# Fitting a helical minibinder to CtsR

How do you cover a greasy patch of protein when it is surrounded by charges? That is the problem at this site on CtsR, a transcriptional repressor from Bacillota. Leucine, isoleucine, methionine and phenylalanine sit among lysine, arginine and acidic side chains. A binder has to bury the nonpolar surface while leaving those charges either a partner or access to water.

The target sequence is: MSVMSNLANNIESYLKRLLDASPNAAIIIQRKELAARFQCVPSQINYVLSTRFTSERGFVVESRRGGGGYLQIRRIDLDRAKVSRLLEILREMPGESFSAQDADDFISRLMEARLVTRREGLLMKAVTVHDRGDGELFQSLRTLMLTRMLEVLLRES

The starting design, a 65-residue minibinder with two helices, is: QFPELTGYEVIPLFFTINYLEARIASLEEDPDPDEEDRAELERFKRQYEEDNRNLEAQLAARRAR

Backbone model:
Amino acid sequence: MSVMSNLANNIESYLKRLLDASPNAAIIIQRKELAARFQCVPSQINYVLSTRFTSERGFVVESRRGGGGYLQIRRIDLDRAKVSRLLEILREMPGESFSAQDADDFISRLMEARLVTRREGLLMKAVTVHDRGDGELFQSLRTLMLTRMLEVLLRES
Amino acid sequence: QFPELTGYEVIPLFFTINYLEARIASLEEDPDPDEEDRAELERFKRQYEEDNRNLEAQLAARRAR
Repeated sequence: MSVMSNLANNIESYLKRLLDASPNAAIIIQRKELAARFQCVPSQINYVLSTRFTSERGFVVESRRGGGGYLQIRRIDLDRAKVSRLLEILREMPGESFSAQDADDFISRLMEARLVTRREGLLMKAVTVHDRGDGELFQSLRTLMLTRMLEVLLRES
Repeated sequence: QFPELTGYEVIPLFFTINYLEARIASLEEDPDPDEEDRAELERFKRQYEEDNRNLEAQLAARRAR
């Protein structure tokens, strides 16, 4: 395991824990304080932000000009309405499918928003996110399986 | 005219639209936006409108078989 990969994982985990604790899923932190905490340089922080906190994963990262390297990180959580809308769209577009990476990211967002439990999300990933069977058959089945699982898991409780 | 020949993916488009919606809402809640914030808001609004048109076009094309 590379030193940069381990460092990136630690920074990512720390920031995600702060986001989880934030009532509005947003945090403000100085880049240099973050670099000091992990004993790294600002370019390593920028690397983590650009690779792990992307808009595709539901994050907004902004630098504040007047604040000596202040960052604002915000998580855009899914909700039941957005997921229901996506399921409606997928029913109208039967040729559309999640890639393995998109499914992994989507399930992670469901877990972060607490729309599924951690156990449910890990099970969903085990079924739909794998390195084998990315042919047309498995791509079609991935979307069907996600849809069916979500119909059950998002039912009124 | 543009993306139908490439197998344009609807799922990433859906998430981009939701991202833009959240960014627009956040910028509109700012009581004291600066010039950069206002320019960013207009840029996101244009992209949001374009992406919604694209999504609706994809849905309409699919319904036509």

At the outset, binder helix 1 lays I11, F14, F15 and Y19 against the target, while helix 2 adds L59 and salt bridges from E56 and R63. Each round applies one or more mutations to the running best and compares the result with it. All structures here are computer models, and the effects on binding are predicted from them rather than measured.

## Round 1: S26E

If we introduce S26E, what we see is much looser predicted binding. Binder S26, on helix 1, only grazes target R74. A glutamate looks like a natural partner for that arginine, but the variant cannot be placed on the target with confidence, so there are no reliable new contacts to explain the loss. The starting design remains the running best.

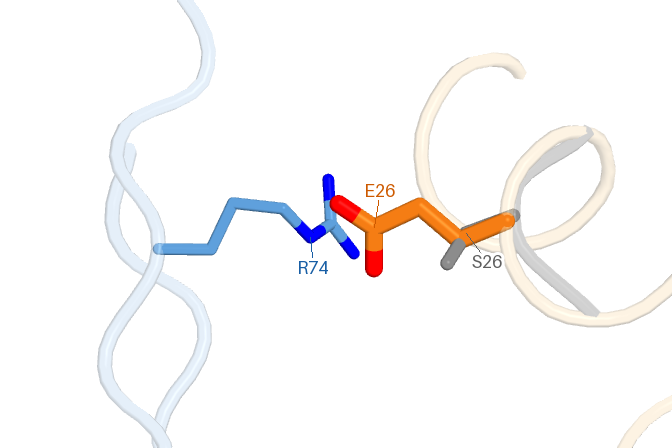
S26E beside target R74, with the variant laid onto the earlier design's pose, the old side chain in gray, the new one in orange and the target in blue. Only one of the repeated predictions is pictured each time, with dashes for its possible hydrogen bonds; the text counts only contacts that most of the models share.

## Round 2: N18Y

Next is N18Y. The computed verdict is a large loss. Binder N18 rests against target K82 from the middle of helix 1. With tyrosine there, no dependable binding arrangement emerges. The ring may be too bulky for a spot that holds a small amide, and asparagine stays.

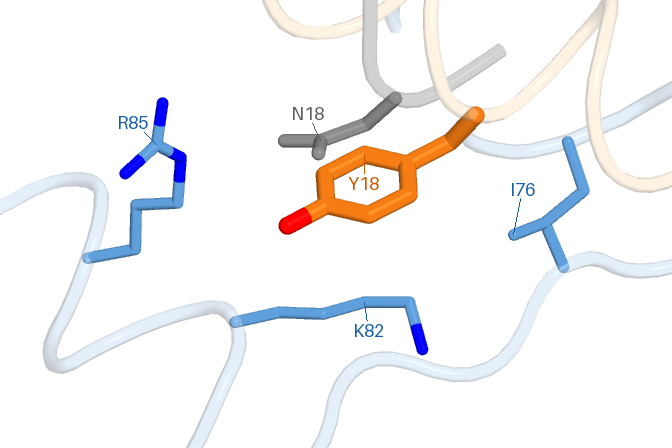
N18Y with target I76, K82 and R85.

## Round 3: N18F

For N18F, predicted binding to the target is far lower. Phenylalanine is tyrosine without the hydroxyl, and it likewise leaves the binder's position uncertain where asparagine sat against target K82. The shared result suggests that the trouble is the large, rigid ring itself. The mutation is dropped.

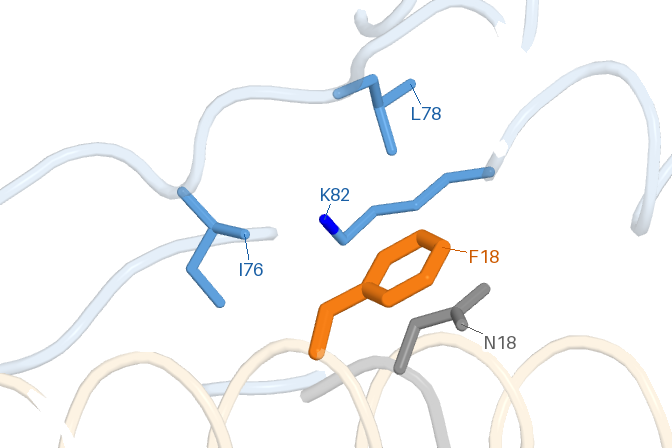
N18F with target I76, L78 and K82.

## Round 4: R23V/R62F

Introduce R23V/R62F, and we see looser binding in the model. On helix 1, binder R23 lies against target V60 and forms a salt bridge with target E62, though it is also close to the positive charge of target R74. Valine loses the bridge and hardly reaches V60.

On helix 2, binder R62 touches target M93 and P94, whereas phenylalanine keeps only M93. Either change could contribute to the loss, and neither is kept.

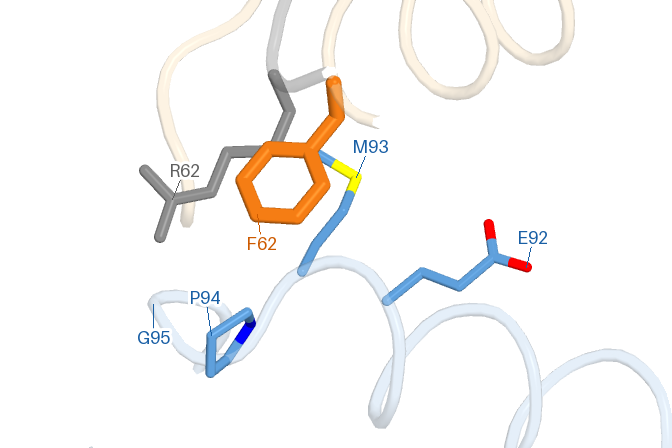
R62F with target E92, M93, P94 and G95.

## Round 5: F15Q

We try F15Q, and the predicted verdict is a loss. Binder F15, on helix 1, nestles against target L78 and F106, nonpolar neighbors well suited to an aromatic ring. The glutamine variant has no trustworthy placement, but a polar amide is plausibly a poor substitute in such oily surroundings. Phenylalanine stays.

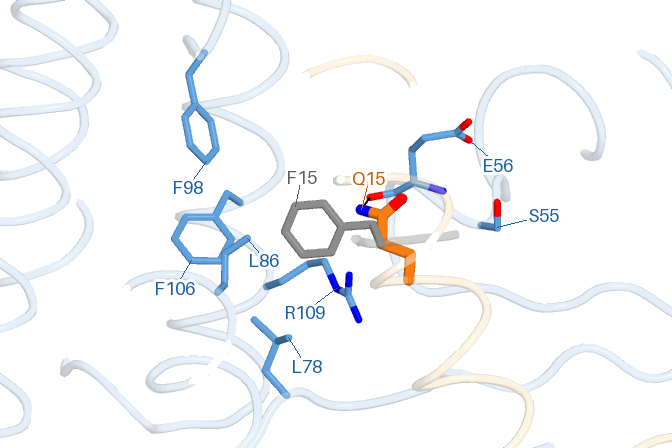
F15Q among target residues including L78, L86, F98 and F106.

## Round 6: R23L/E36H/R63N

For R23L/E36H/R63N, computed binding is much lower. Each original side chain makes a salt bridge: binder R23 with target E62, binder E36 with target R65, and binder R63 with target E92. The replacements are all neutral or mostly so, and the variant's position on CtsR becomes uncertain. Removing so much charge pairing at once is a likely cause, though no single mutation can be blamed. All are discarded.

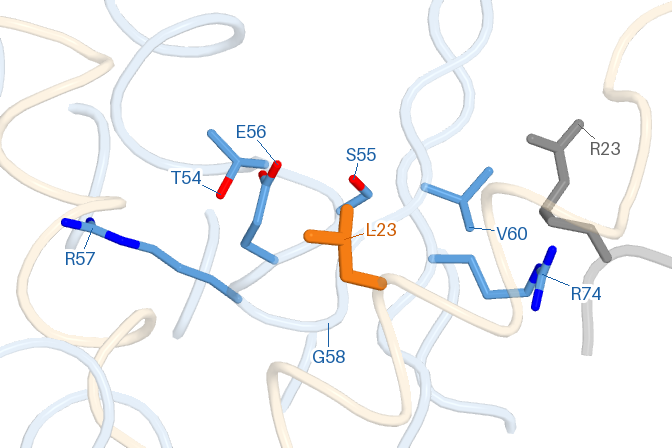
R23L laid onto the earlier design's pose, near target residues including S55, V60 and R74.

## Round 7: R23V

If we introduce R23V alone, the prediction is looser binding. This time valine does sit against target V60, but it cannot replace arginine's salt bridge to target E62. That attraction appears to be worth more than any relief from moving a positive charge away from target R74. The starting design is still the running best.

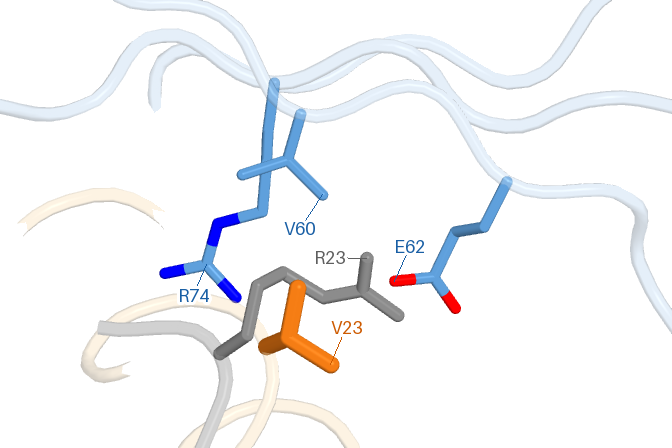
R23V with target V60, E62 and R74.

## Round 8: N18E/E36Q

On to N18E/E36Q, where the computed verdict is neutral. Binder E18 keeps asparagine's contact with target K82, reaches target I76, and forms salt bridges with target K82 and R109. On helix 2, binder Q36 gives up the bridge to target R65 and only brushes it.

Elsewhere, binder E29 pairs with target R74, while binder F14 slips off target K82 and binder Y19 off target I76. The gains and losses may simply cancel, and the pair is not carried forward.

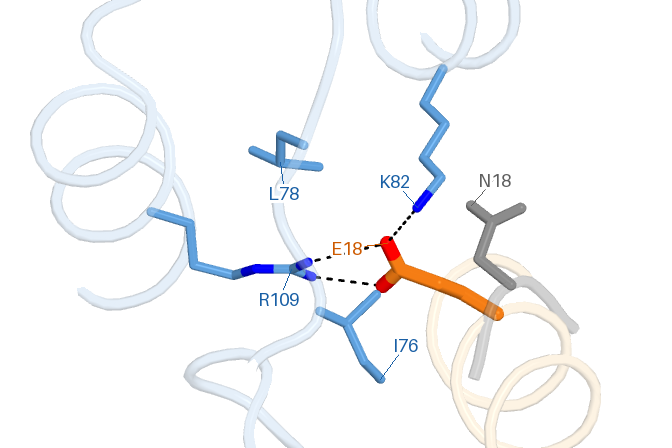
N18E with target I76, L78, K82 and R109.

## Round 9: Y8N/F14Y

For Y8N/F14Y, predicted binding is higher. Binder F14 lies along a target helix, against K82, R85, L86 and I89. Tyrosine preserves all of that packing and adds a hydrogen bond to the backbone of target K82. Binder position 8, early in helix 1, only skims target E96 before and after.

The new hydrogen bond is the more obvious explanation, although the mutations arrive together and their effects cannot be separated. Both enter the running best.

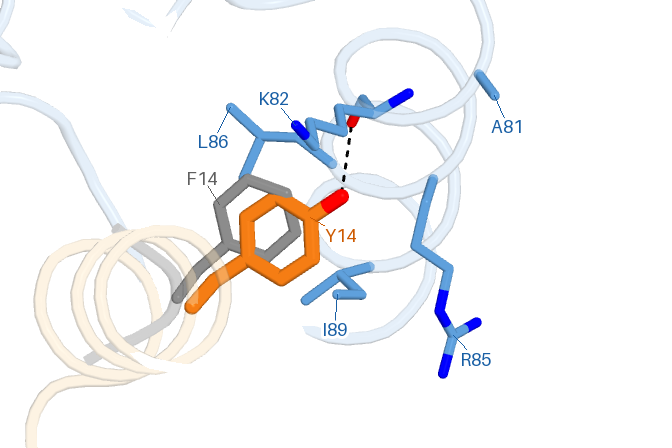
F14Y with target A81, K82, R85, L86 and I89.

## Round 10: E9R/V10N/R62I

With E9R/V10N/R62I introduced, we see much looser modelled binding. Binder position 9 stays at the fringe of target E96 despite its reversed charge. Binder N10 retains valine's contacts with target M93 and E96 and adds a hydrogen bond to E96. Binder I62 keeps arginine's contact with target M93 and also meets target E92. Meanwhile, binder L59 loses target I89.

These contacts do not readily explain so large a drop, though putting a polar amide against methionine may be costly. The running best is unchanged.

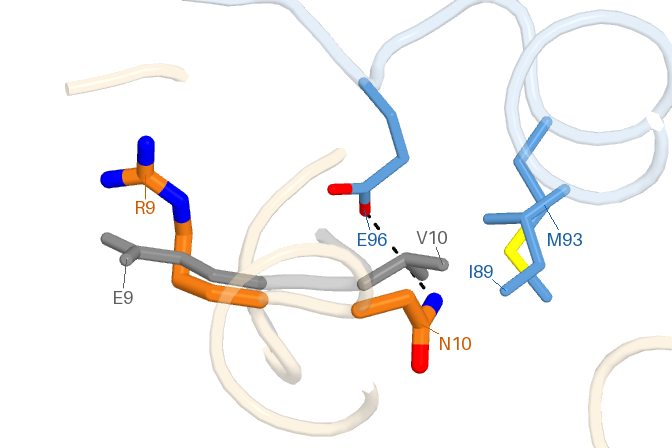
V10N and E9R with target I89, M93 and E96.

## Round 11: Y14L

Now Y14L. The predicted verdict is a large loss. Leucine still touches target R85, L86 and I89, but both the packing against target K82 and the hydrogen bond to its backbone disappear. Neighbors shift too, with binder I11 taking over from binder F15 at target L86. Being hydrophobic is apparently not enough here, and tyrosine's reach and hydroxyl probably matter. Binder Y14 stays.

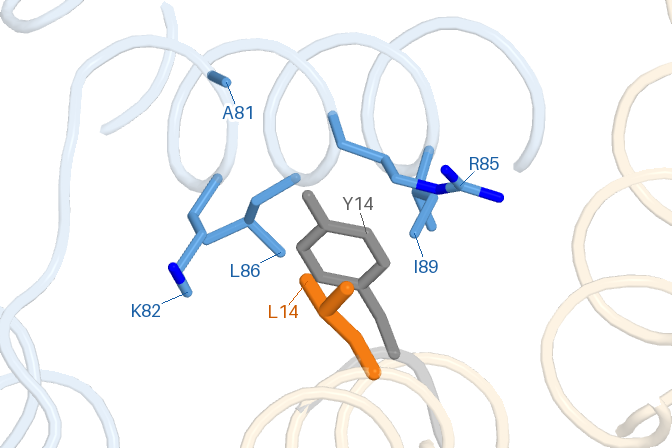
Y14L with target A81, K82, R85, L86 and I89.

## Round 12: V10R/S26E

For V10R/S26E, binding is expected to be far lower. Binder V10 sits against target M93 and E96, with a backbone hydrogen bond to the latter, while binder S26 lightly touches target R74. The variant yields no reliable complex to compare. S26E alone caused a large predicted loss in the starting design, so this says little about arginine at position 10. Neither mutation is kept.

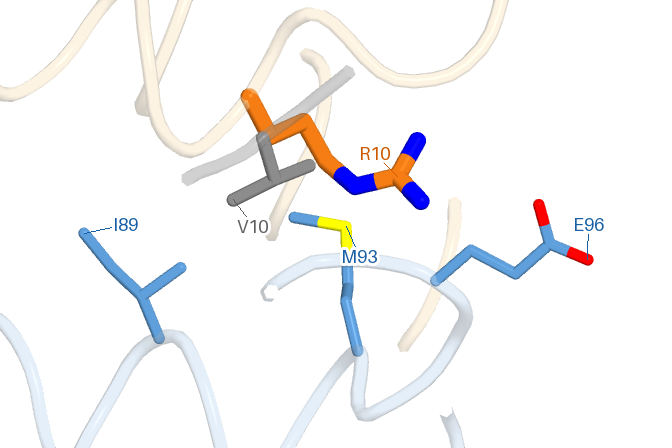
V10R with target I89, M93 and E96.

## Round 13: P3L/D32W

If we introduce P3L/D32W, the model gives looser binding. Both positions lie in binder loops and make no lasting contact with CtsR before or after, so the contacts do not explain the result. Proline and aspartate often help shape loops, which makes an indirect effect possible. Both original residues stay.

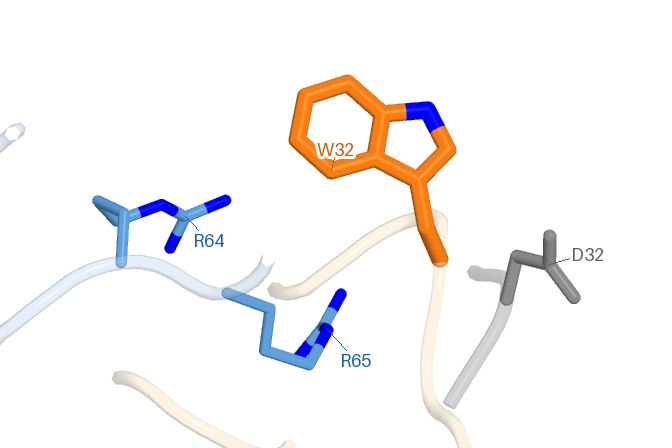
D32W with target R64 and R65.

## Round 14: L59N/R63Y

We try L59N/R63Y, and the computed verdict is a large loss. On helix 2, binder L59 covers target I89 and M93, whereas asparagine only grazes target E92 and M93. Binder Y63 leans on target E92 but cannot make arginine's salt bridge to it.

The changes spread: binder L55 loses target I89, and binder V10 loses its backbone hydrogen bond to target E96. Giving up nonpolar cover and a charge pair together probably unsettles this end of the interface. The pair is dropped.

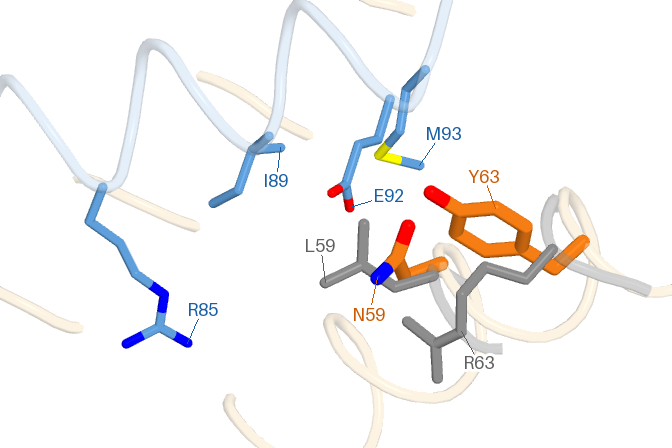
L59N and R63Y with target R85, I89, E92 and M93.

## Round 15: L59M

For L59M, modelled binding is higher. Leucine contacts target I89 and M93, while methionine holds on to I89 and trades M93 for target E92. That swap is not an obvious gain in itself, but a longer, unbranched side chain may follow the target helix more comfortably while staying nonpolar. L59M joins Y8N/F14Y in the running best.

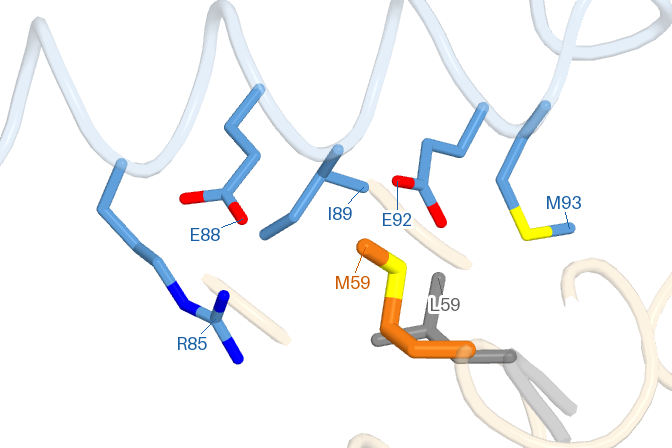
L59M with target R85, E88, I89, E92 and M93.

## Round 16: N8Y/P12Q/S26T

If we introduce N8Y/P12Q/S26T, what we see is tighter predicted binding. Binder N8 only skims target E96 and S97, but Y8 settles against target F98, D102, D105 and F106 and hydrogen-bonds to the backbone of F106. Binder T26 meets target E62 and hydrogen-bonds to target R74, which serine hardly reached. Binder Q12 has no lasting contact, where proline grazed target E96. Nearby, binder I11 moves off target E96 and F98 onto M93 and F106, and the backbone of binder G7 bonds to target E96.

Tyrosine at position 8 made little contact in the starting design, so its context seems to matter. Removing a proline from helix 1 may let this segment sit differently, but no variant tests that alone. All three mutations are kept.

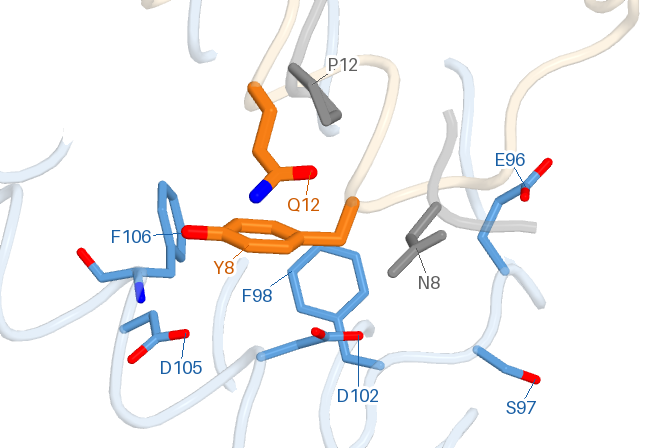
N8Y and P12Q with target E96, S97, F98, D102, D105 and F106.

## The resulting design

The best design overall is: QFPELTGYEVIQLYFTINYLEARIATLEEDPDPDEEDRAELERFKRQYEEDNRNLEAQMAARRAR

With position 8 back to tyrosine, it differs from the start by P12Q/F14Y/S26T/L59M. It is predicted to bind far better than the starting design, and its interface is modelled with confidence.

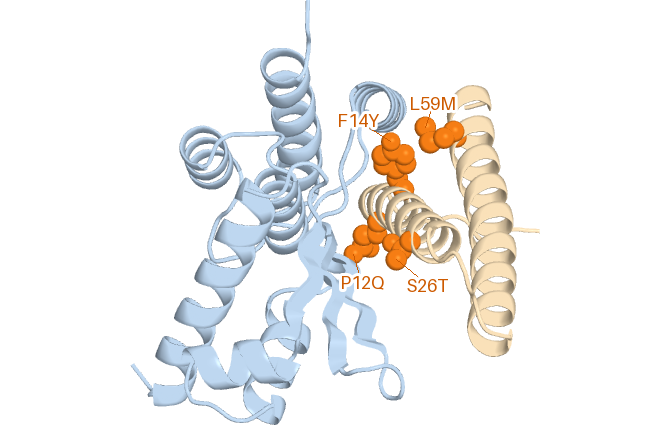
The whole final complex, with CtsR in pale blue, the binder in pale orange and the side chains that differ from the start as orange spheres.

## What CtsR wants from a binder

The predictions favor an aromatic and nonpolar face on helix 1. Binder Y8, I11 and F15 gather around target F106, binder V10 covers target M93, and binder Y19 rests on target V60 and I76. Binder position 14 suits tyrosine, which can both pack along the target helix and bond to the backbone of target K82. On helix 2, position 59 favors a nonpolar side chain against target I89, with methionine ahead of leucine.

Around that core, the favored design pairs its charges: binder R23 with target E62, binder E21 with target K82, binder E29 with target R74, binder E56 with target R85, and binder R63 with target E92. It also has a small polar residue at position 26 and glutamine in place of proline at 12, though T26 and Q12 are supported only as part of a group.

The predictions argue against aromatic rings at binder position 18, glutamate at 26, leucine at 14, glutamine at 15 and valine at 23. They also disfavor the combinations that put polar residues at 10 or 59, or that strip several salt bridges at once.